# Side-chain preferences of a minibinder against a HAD-IB family hydrolase

The target is a hydrolase of the HAD-IB family. Its binding site combines a helical surface, where leucines and aromatic rings lie among arginines, with several largely polar loops.

Target sequence: MSETEWPSFERAPAVAFVDVDGTLLAETTTFLFARILLRHGLIRRSFLLRAFYHGLQHRLGRLDYGRLIAYGLKNISRIPVVELERIAYENFTEYVRPRLYDGVVDHFNELRRRGTPIVLVSSSPGLVIEPLSLYLGCTATLTTPVVIERNRMIGMGTGPACYGEGKLYWAERWAEEHGLSMLEAVGYADNWSDRALLQRVGHAVVVHPKGRLLRMARDRGWDIVRPRQPPRSPGRRRWPSKRKT

Starting minibinder, 69 residues: NGYSVEVVQEFADKFMKIANANENGDITEKQARDKQIDLLKKYIKRDPKNDDDREVKKLFKMIVKLLEQ

Co-folded model of the target and the binder:
């Protein structure tokens, strides 16, 4: 079987739990979103680099994920949610959609045609991936809960961050609420941090897996897919430039 | 000169490229850390043009200190 092609399922899964970043596209949707916020002057360069610094602290085990999110919210809470939503749609149109791996749209359209609900499970903020969710005809989007008051994102909501084991928590809760079995689910992801979800679903699909995840996928007989990236979008290369003469 | 949007983005791309090489097993964790510190030291040498640039430069220095631990 060619690893560049998305798998076929003999029996339609009861639900598909689908990671976004690194799974449906090579890039991180929140990073693309931050770039467009920066282009619009809605965040400072120092805020972006400070968020990066906190991300490194988290990676090194010196900052928990909830505190990482709290740092992000300090600046974002100044921006009206309706404006963030508008820019999220621009981010989708200019950057996310043109970067979707080959075959993503066709694969998930086929799953939906067979009656499989598509549920995105992402550590990216819900408003950032909502345009992609609508584009793919997804049934739900599971993300870190946030509190919105008076048109501002002001804090984290109840429940765990939608990261690592938190992705499994939200997926299991959604499945239970809809009378569906995780054993009848397919899960899609690309990162070792997603292993709890991938080990729980009845069928796992790993996208461009590396290191420990690749070894686990081979040991478990999981589907491995390495879809091709589409030709580079001009939008990424349309950074504002000064007018010539 | 300075820490324009393009400069910060260039840095992030190069930093993540090194991180990905380590994750792929192409280089060791120590090699990645040393390369990332060398990269940061190049960006730290730039002259800030405004207060936001000064904060960016400070943050680059903080990242070196974090990685040297």
């Amino acid at each position: 079987m060619s690893e560049t092609e998305w798998p076929s399922f003999e029996r339609a899964p009861a639900v598909a739990f689908v990671d976004v970043d690194g799974t449906l596209l090579a890039e991180t949707t929140t990073f693309l979103f931050a770039r467009i916020l920066l282009r619009h002057g809605l965040i400072r360069r120092s805020f972006l680099l400070r968020a990066f610094y906190h991300g490194l602290q988290h990676r090194l085990g010196r900052l928990d994920y909830g505190r990482l999110i709290a740092y992000g919210l300090k600046n974002i809470s100044r921006i009206p949610v309706v404006e963030l939503e508008r820019i999220a749609y621009e981010n989708f149109t200019e950057y996310v959609r043109p970067r979707l791996y080959d075959g993503v749209v066709d694969h998930f359209n086929e799953l939906r045609r067979r009656g499989t609900p598509i549920v995105l499970v992402s550590s990216s903020p819900g408003l950032v991936i909502e345009p992609l969710s609508l584009y793919l005809g997804c049934t739900a989007t599971l993300t870190t809960p946030v509190v919105i008051e008076r048109n501002r994102m002001i804090g984290m909501g109840t429940g765990p961050a939608c990261y690592g084991e938190g992705k499994l928590y939200w997926a299991e809760r959604w499945a239970e609420e809809h009378g569906l079995s995780m054993l009848e689910a397919v899960g899609y992801a690309d990162n070792w941090s997603d292993r709890a979800l991938l080990q729980r679903v009845g069928h796992a699909v790993v996208v461009h897996p590396k290191g420990r995840l690749l070894r686990m996928a081979r040991d478990r007989g999981w589907d491995i897919v390495r879809p091709r990236q589409p030709p580079r979008s001009p939008g990424r290369r349309r950074w504002p430039s000064k007018r010539k003469t | 000169n300075g820490y324009s949007v393009e400069v910060v983005q260039e840095f992030a791309d190069k930093f993540m490229k090194i991180a990905n090489a380590n994750e792929n097993g192409d280089i060791t964790e120590k090699q990645a850390r040393d390369k990332q510190i060398d990269l940061l030291k190049k960006y730290i040498k730039r002259d800030p043009k405004n207060d936001d640039d000064r904060e960016v430069k400070k943050l680059f220095k903080m990242i070196v200190k974090l990685l040297e631990q």

All structures and binding outcomes here are computed predictions, with no affinity measurements behind them. Each round makes one or two swaps in the binder and is compared with the reference, the best design up to that point.

## Helix 1 and the target's helical surface

Round 1 combines A12F and N50K and gives a far better predicted binder, which becomes the reference. A12, on binder helix 1, has no stable contact, whereas F12 lies against target F31, R35, L48, L49 and F52. The pose shifts, and binder Q9 gains hydrogen bonds to target R35. In a binder loop, K50 gives up the hydrogen bond from N50 to target R45. Burial of the new ring is the likelier source of the gain, although neither swap is tested alone.

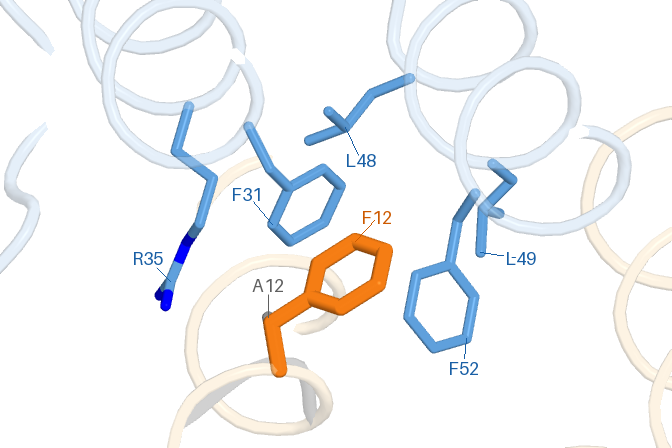
A12F with target F31, R35, L48, L49 and F52, the old binder overlaid on the new pose (old side chain gray, new orange, target residues blue). In every panel, a dashed line is a polar contact in that particular model; the text goes by what most predictions agree on, which may be fewer bonds.

In round 2, F12K with D13E is expected to reduce affinity sharply. K12 retains only target F52 from the ring's partners, E13 loses the links from D13 to target R35 and W239, and the pose moves. Lysine probably suits a hydrophobic patch beside an arginine poorly, but either swap could contribute. Neither is kept.

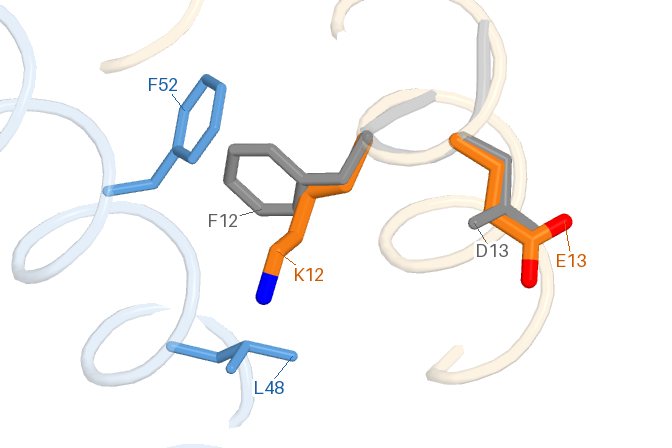
F12K and D13E with target L48 and F52, the old binder overlaid on the new pose.

## The target's loops and arginine-lined helices

Round 3 introduces N24F, further along helix 1, and predicted binding is stronger. N24 hydrogen-bonds to target Q229, while F24 rests against target Y101, H208 and Q229. Covering these loop residues with a ring appears to be worth more than the polar link. F24 joins F12 and K50 in the reference.

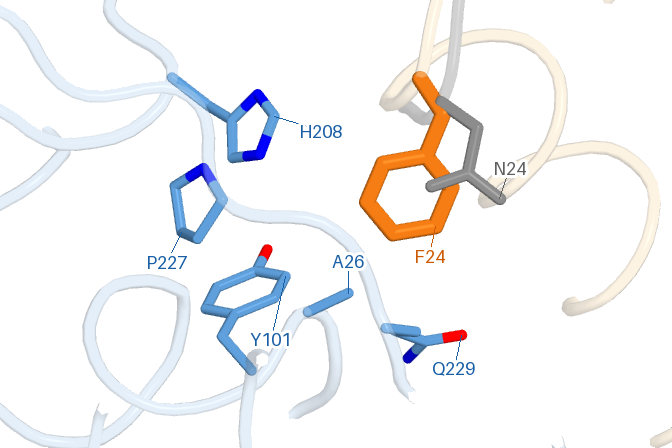
N24F with target A26, Y101, H208, P227 and Q229.

L59Y, in round 4, leaves predicted binding about the same. On binder helix 3, the tyrosine keeps the leucine's contacts with target L49 and R50 and trades S46 for Y53, while binder E55 loses its salt bridge to target R50. These changes may offset one another, and L59 stays.

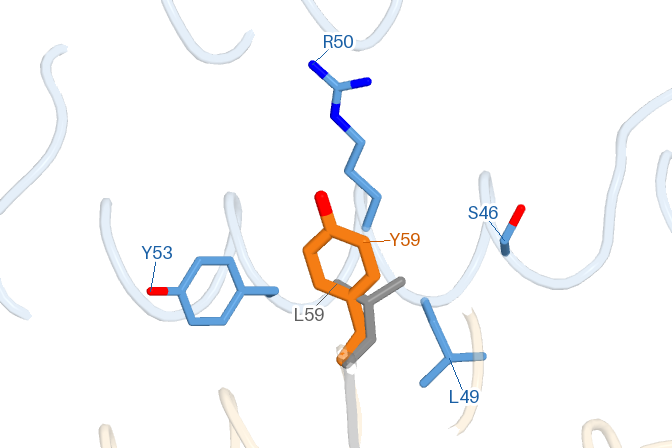
L59Y with target S46, L49, R50 and Y53.

Round 5 tests Q9R, a far poorer predicted binder that is set aside. Q9, on helix 1, hydrogen-bonds to both the side chain and backbone of target R35, but R9 finds no lasting partner. Losing these bonds, perhaps through repulsion between the arginines, plausibly explains the drop. Binder D52 also loses some contact with target R45 and S46.

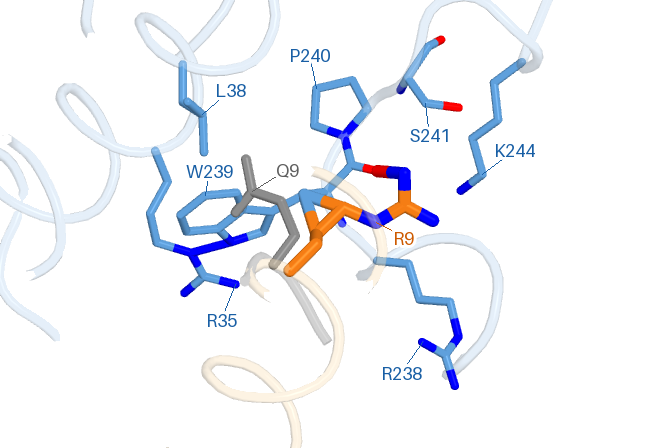
Q9R with target R35, L38, R238, W239, P240, S241 and K244.

In round 6, D52Q is expected to hurt. D52, on helix 3, forms a salt bridge with target R45 and hydrogen bonds to the S46 side chain and the backbone of both residues. Neutral Q52 offers only hydrogen bonding to R45, suggesting that this network depends on a carboxylate. The reference keeps D52.

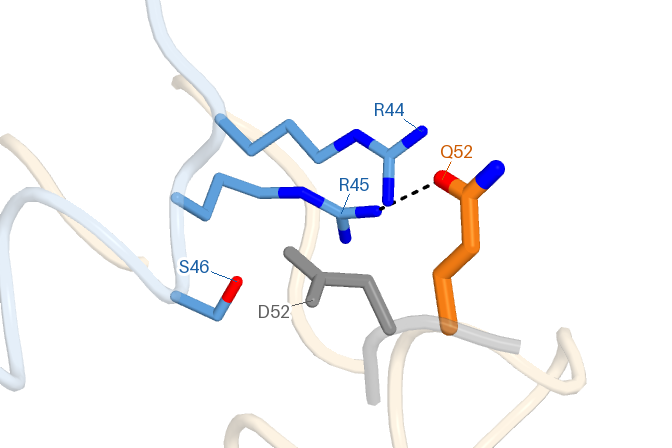
D52Q with target R44, R45 and S46.

Round 7 pairs F24W with L66M, with little expected effect on affinity. W24 keeps the phenylalanine's partners, reaches target A26 and R228, and hydrogen-bonds to Y101. On helix 3, M66 meets target Y53, L56, Q57 and L60, just as leucine does. The added contacts bring no evident benefit, and neither swap is carried forward.

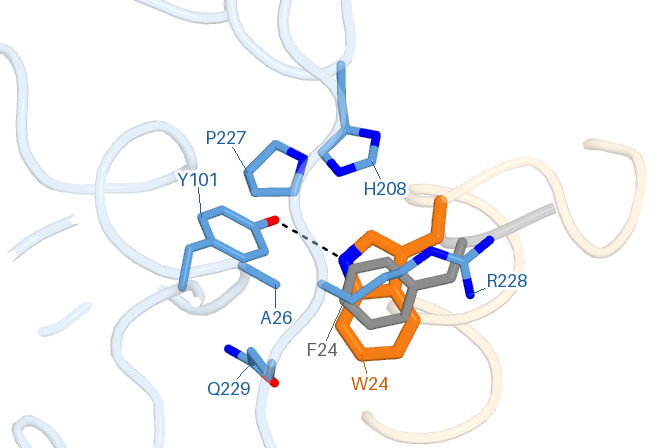
F24W with target A26, Y101, H208, P227, R228 and Q229.

With F12Y in round 8, predicted binding is much weaker. Y12 still touches target F31, R35 and F52 but no longer L48 or L49, and binder M16 loses target E27 and F31. The added hydroxyl is probably too polar or too bulky for the ring to sit as before. F12 is retained.

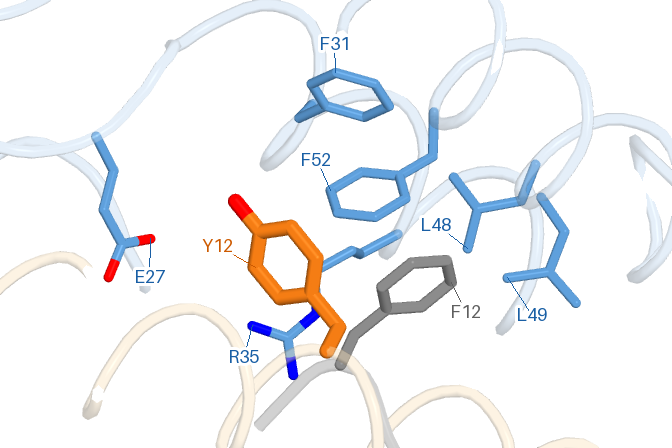
F12Y with target E27, F31, R35, L48, L49 and F52.

## Around target H208 and R35

Round 9 makes E23K on helix 1, giving a comparable predicted binder that is not adopted. The salt bridge from E23 to target K210 gives way to one from K23 to target D190, along with a hydrogen bond to the target G22 backbone. Both side chains touch target H208. Either charge can apparently find a partner here.

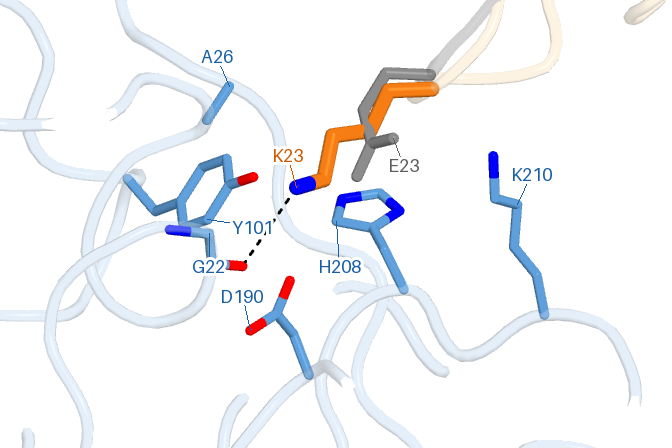
E23K with target G22, A26, Y101, D190, H208 and K210.

Round 10 joins E23K with F24W and is expected neither to help nor to hurt. K23 again pairs with target D190, and W24 again hydrogen-bonds to target Y101. As in round 9, binder D52 loses part of its hold on target R45 and S46, which may cancel any benefit. The reference is unchanged.

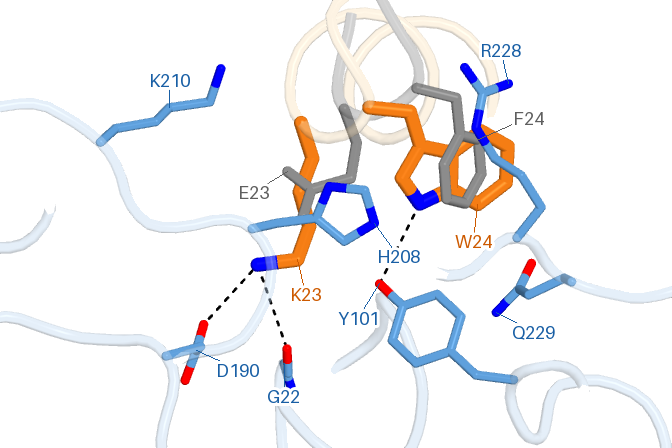
F24W and E23K with target G22, Y101, D190, H208, K210, R228 and Q229.

In round 11, Q9D with F24Y yields similar predicted binding. D9 replaces the glutamine's hydrogen bonds with salt bridges to target R35 and R237. Y24 stays against target Y101 and H208 and hydrogen-bonds to Q229. Unlike arginine, aspartate keeps position 9 engaged with R35, which may be why it is tolerated in this pair. Neither swap is kept.

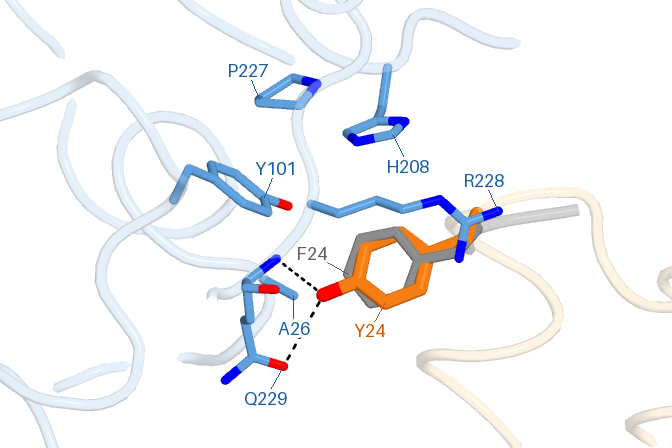
F24Y with target A26, Y101, H208, P227, R228 and Q229.

## The target's helical surface and the K210 loop

Round 12 applies F12S and D52Y, which together are expected to reduce affinity greatly. The binder cannot be placed reliably, so there are no new contacts to interpret. Removing both the F12 ring and the D52 carboxylate is a plausible cause, though their shares cannot be separated. The reference stands.

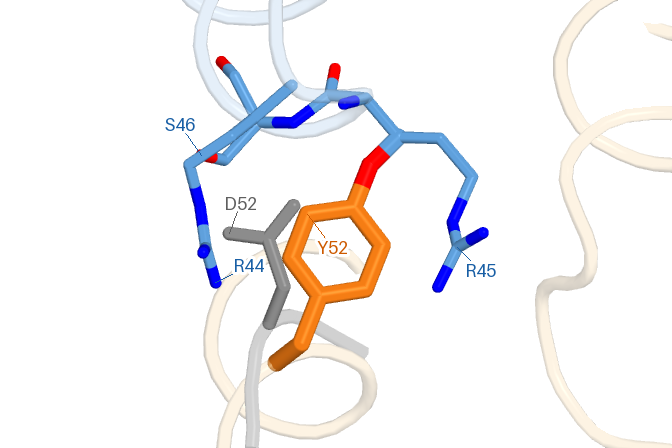
D52Y with target R44, R45 and S46.

N22S, in round 13, makes little difference to predicted binding and is not retained. S22, on helix 1, lacks the hydrogen bond from N22 to target K210, and binder E23 loses touch with target H208. Those contacts seem to contribute little.

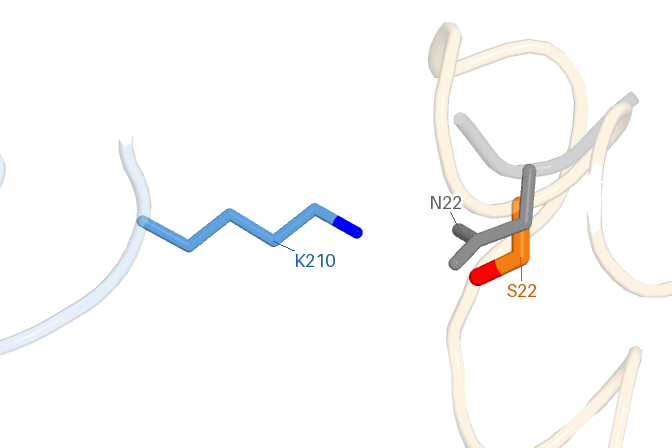
N22S with target K210.

Round 14 brings E23M and D52E, producing an about equally good predicted binder. M23 stays beside target H208 without the salt bridge to K210. E52 reproduces the aspartate's bonds to target R45 and S46 and also touches R44. Set against D52Q, this suggests that charge matters more than length at position 52. The reference remains as it is.

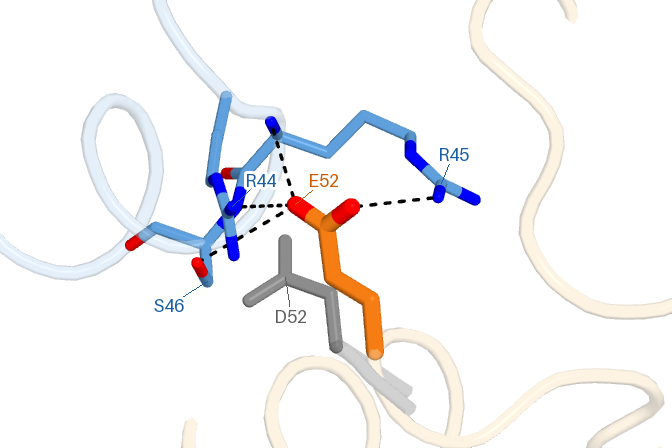
D52E with target R44, R45 and S46.

In round 15, V8L with L59W makes predicted binding far weaker, and both are dropped. L8, on helix 1, touches target R45 and L49 as valine does, while W59 trades target S46 for Y53 as tyrosine does in round 4. Binder Q9, however, loses its hydrogen bonds to target R35. The added bulk may disturb how helix 1 sits, but neither swap can be singled out.

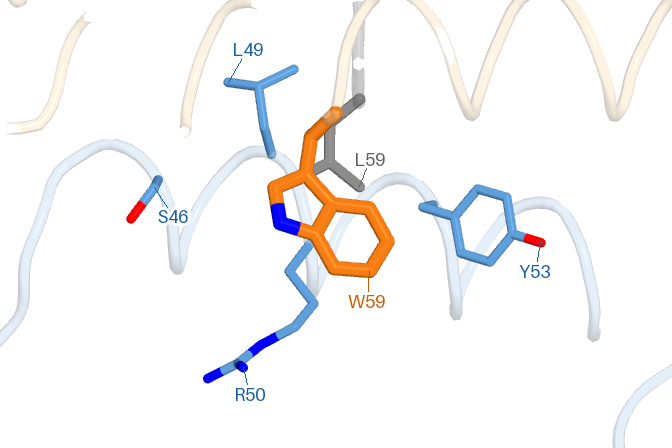
L59W with target S46, L49, R50 and Y53.

## The whole interface

The best design is the round 3 variant, carrying A12F, N24F and N50K. It is a far better predicted binder than the start, and its interface is modelled with confidence.

Its sequence: NGYSVEVVQEFFDKFMKIANANEFGDITEKQARDKQIDLLKKYIKRDPKKDDDREVKKLFKMIVKLLEQ

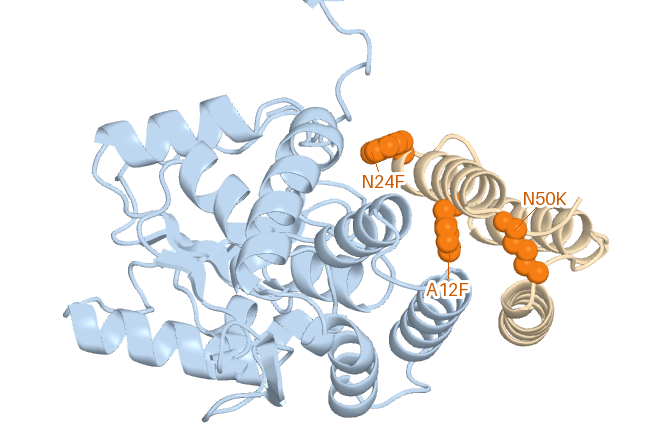
The final complex, with the target pale blue, the binder pale orange and side chains that differ from the start as orange spheres.

On binder helix 1, the predictions favor phenylalanine at position 12, against target F31, L48, L49 and F52. They also favor an aromatic ring at position 24, beside target Y101 and H208, where tryptophan and tyrosine appear comparable to phenylalanine in paired swaps. Position 9 does best when it engages target R35, through glutamine or possibly aspartate.

On binder helix 3, they favor a carboxylate at position 52 for target R45 and S46. Hydrophobic binder residues at 59, 63 and 66 cover the adjoining target surface from L49 to L60. Binder positions 22 and 23, back on helix 1, appear permissive.

The predictions argue against tyrosine at 12, arginine at 9 and glutamine at 52. On the less direct evidence of paired swaps, they also disfavor lysine or serine at 12, tyrosine at 52, and enlarging positions 8 and 59 together.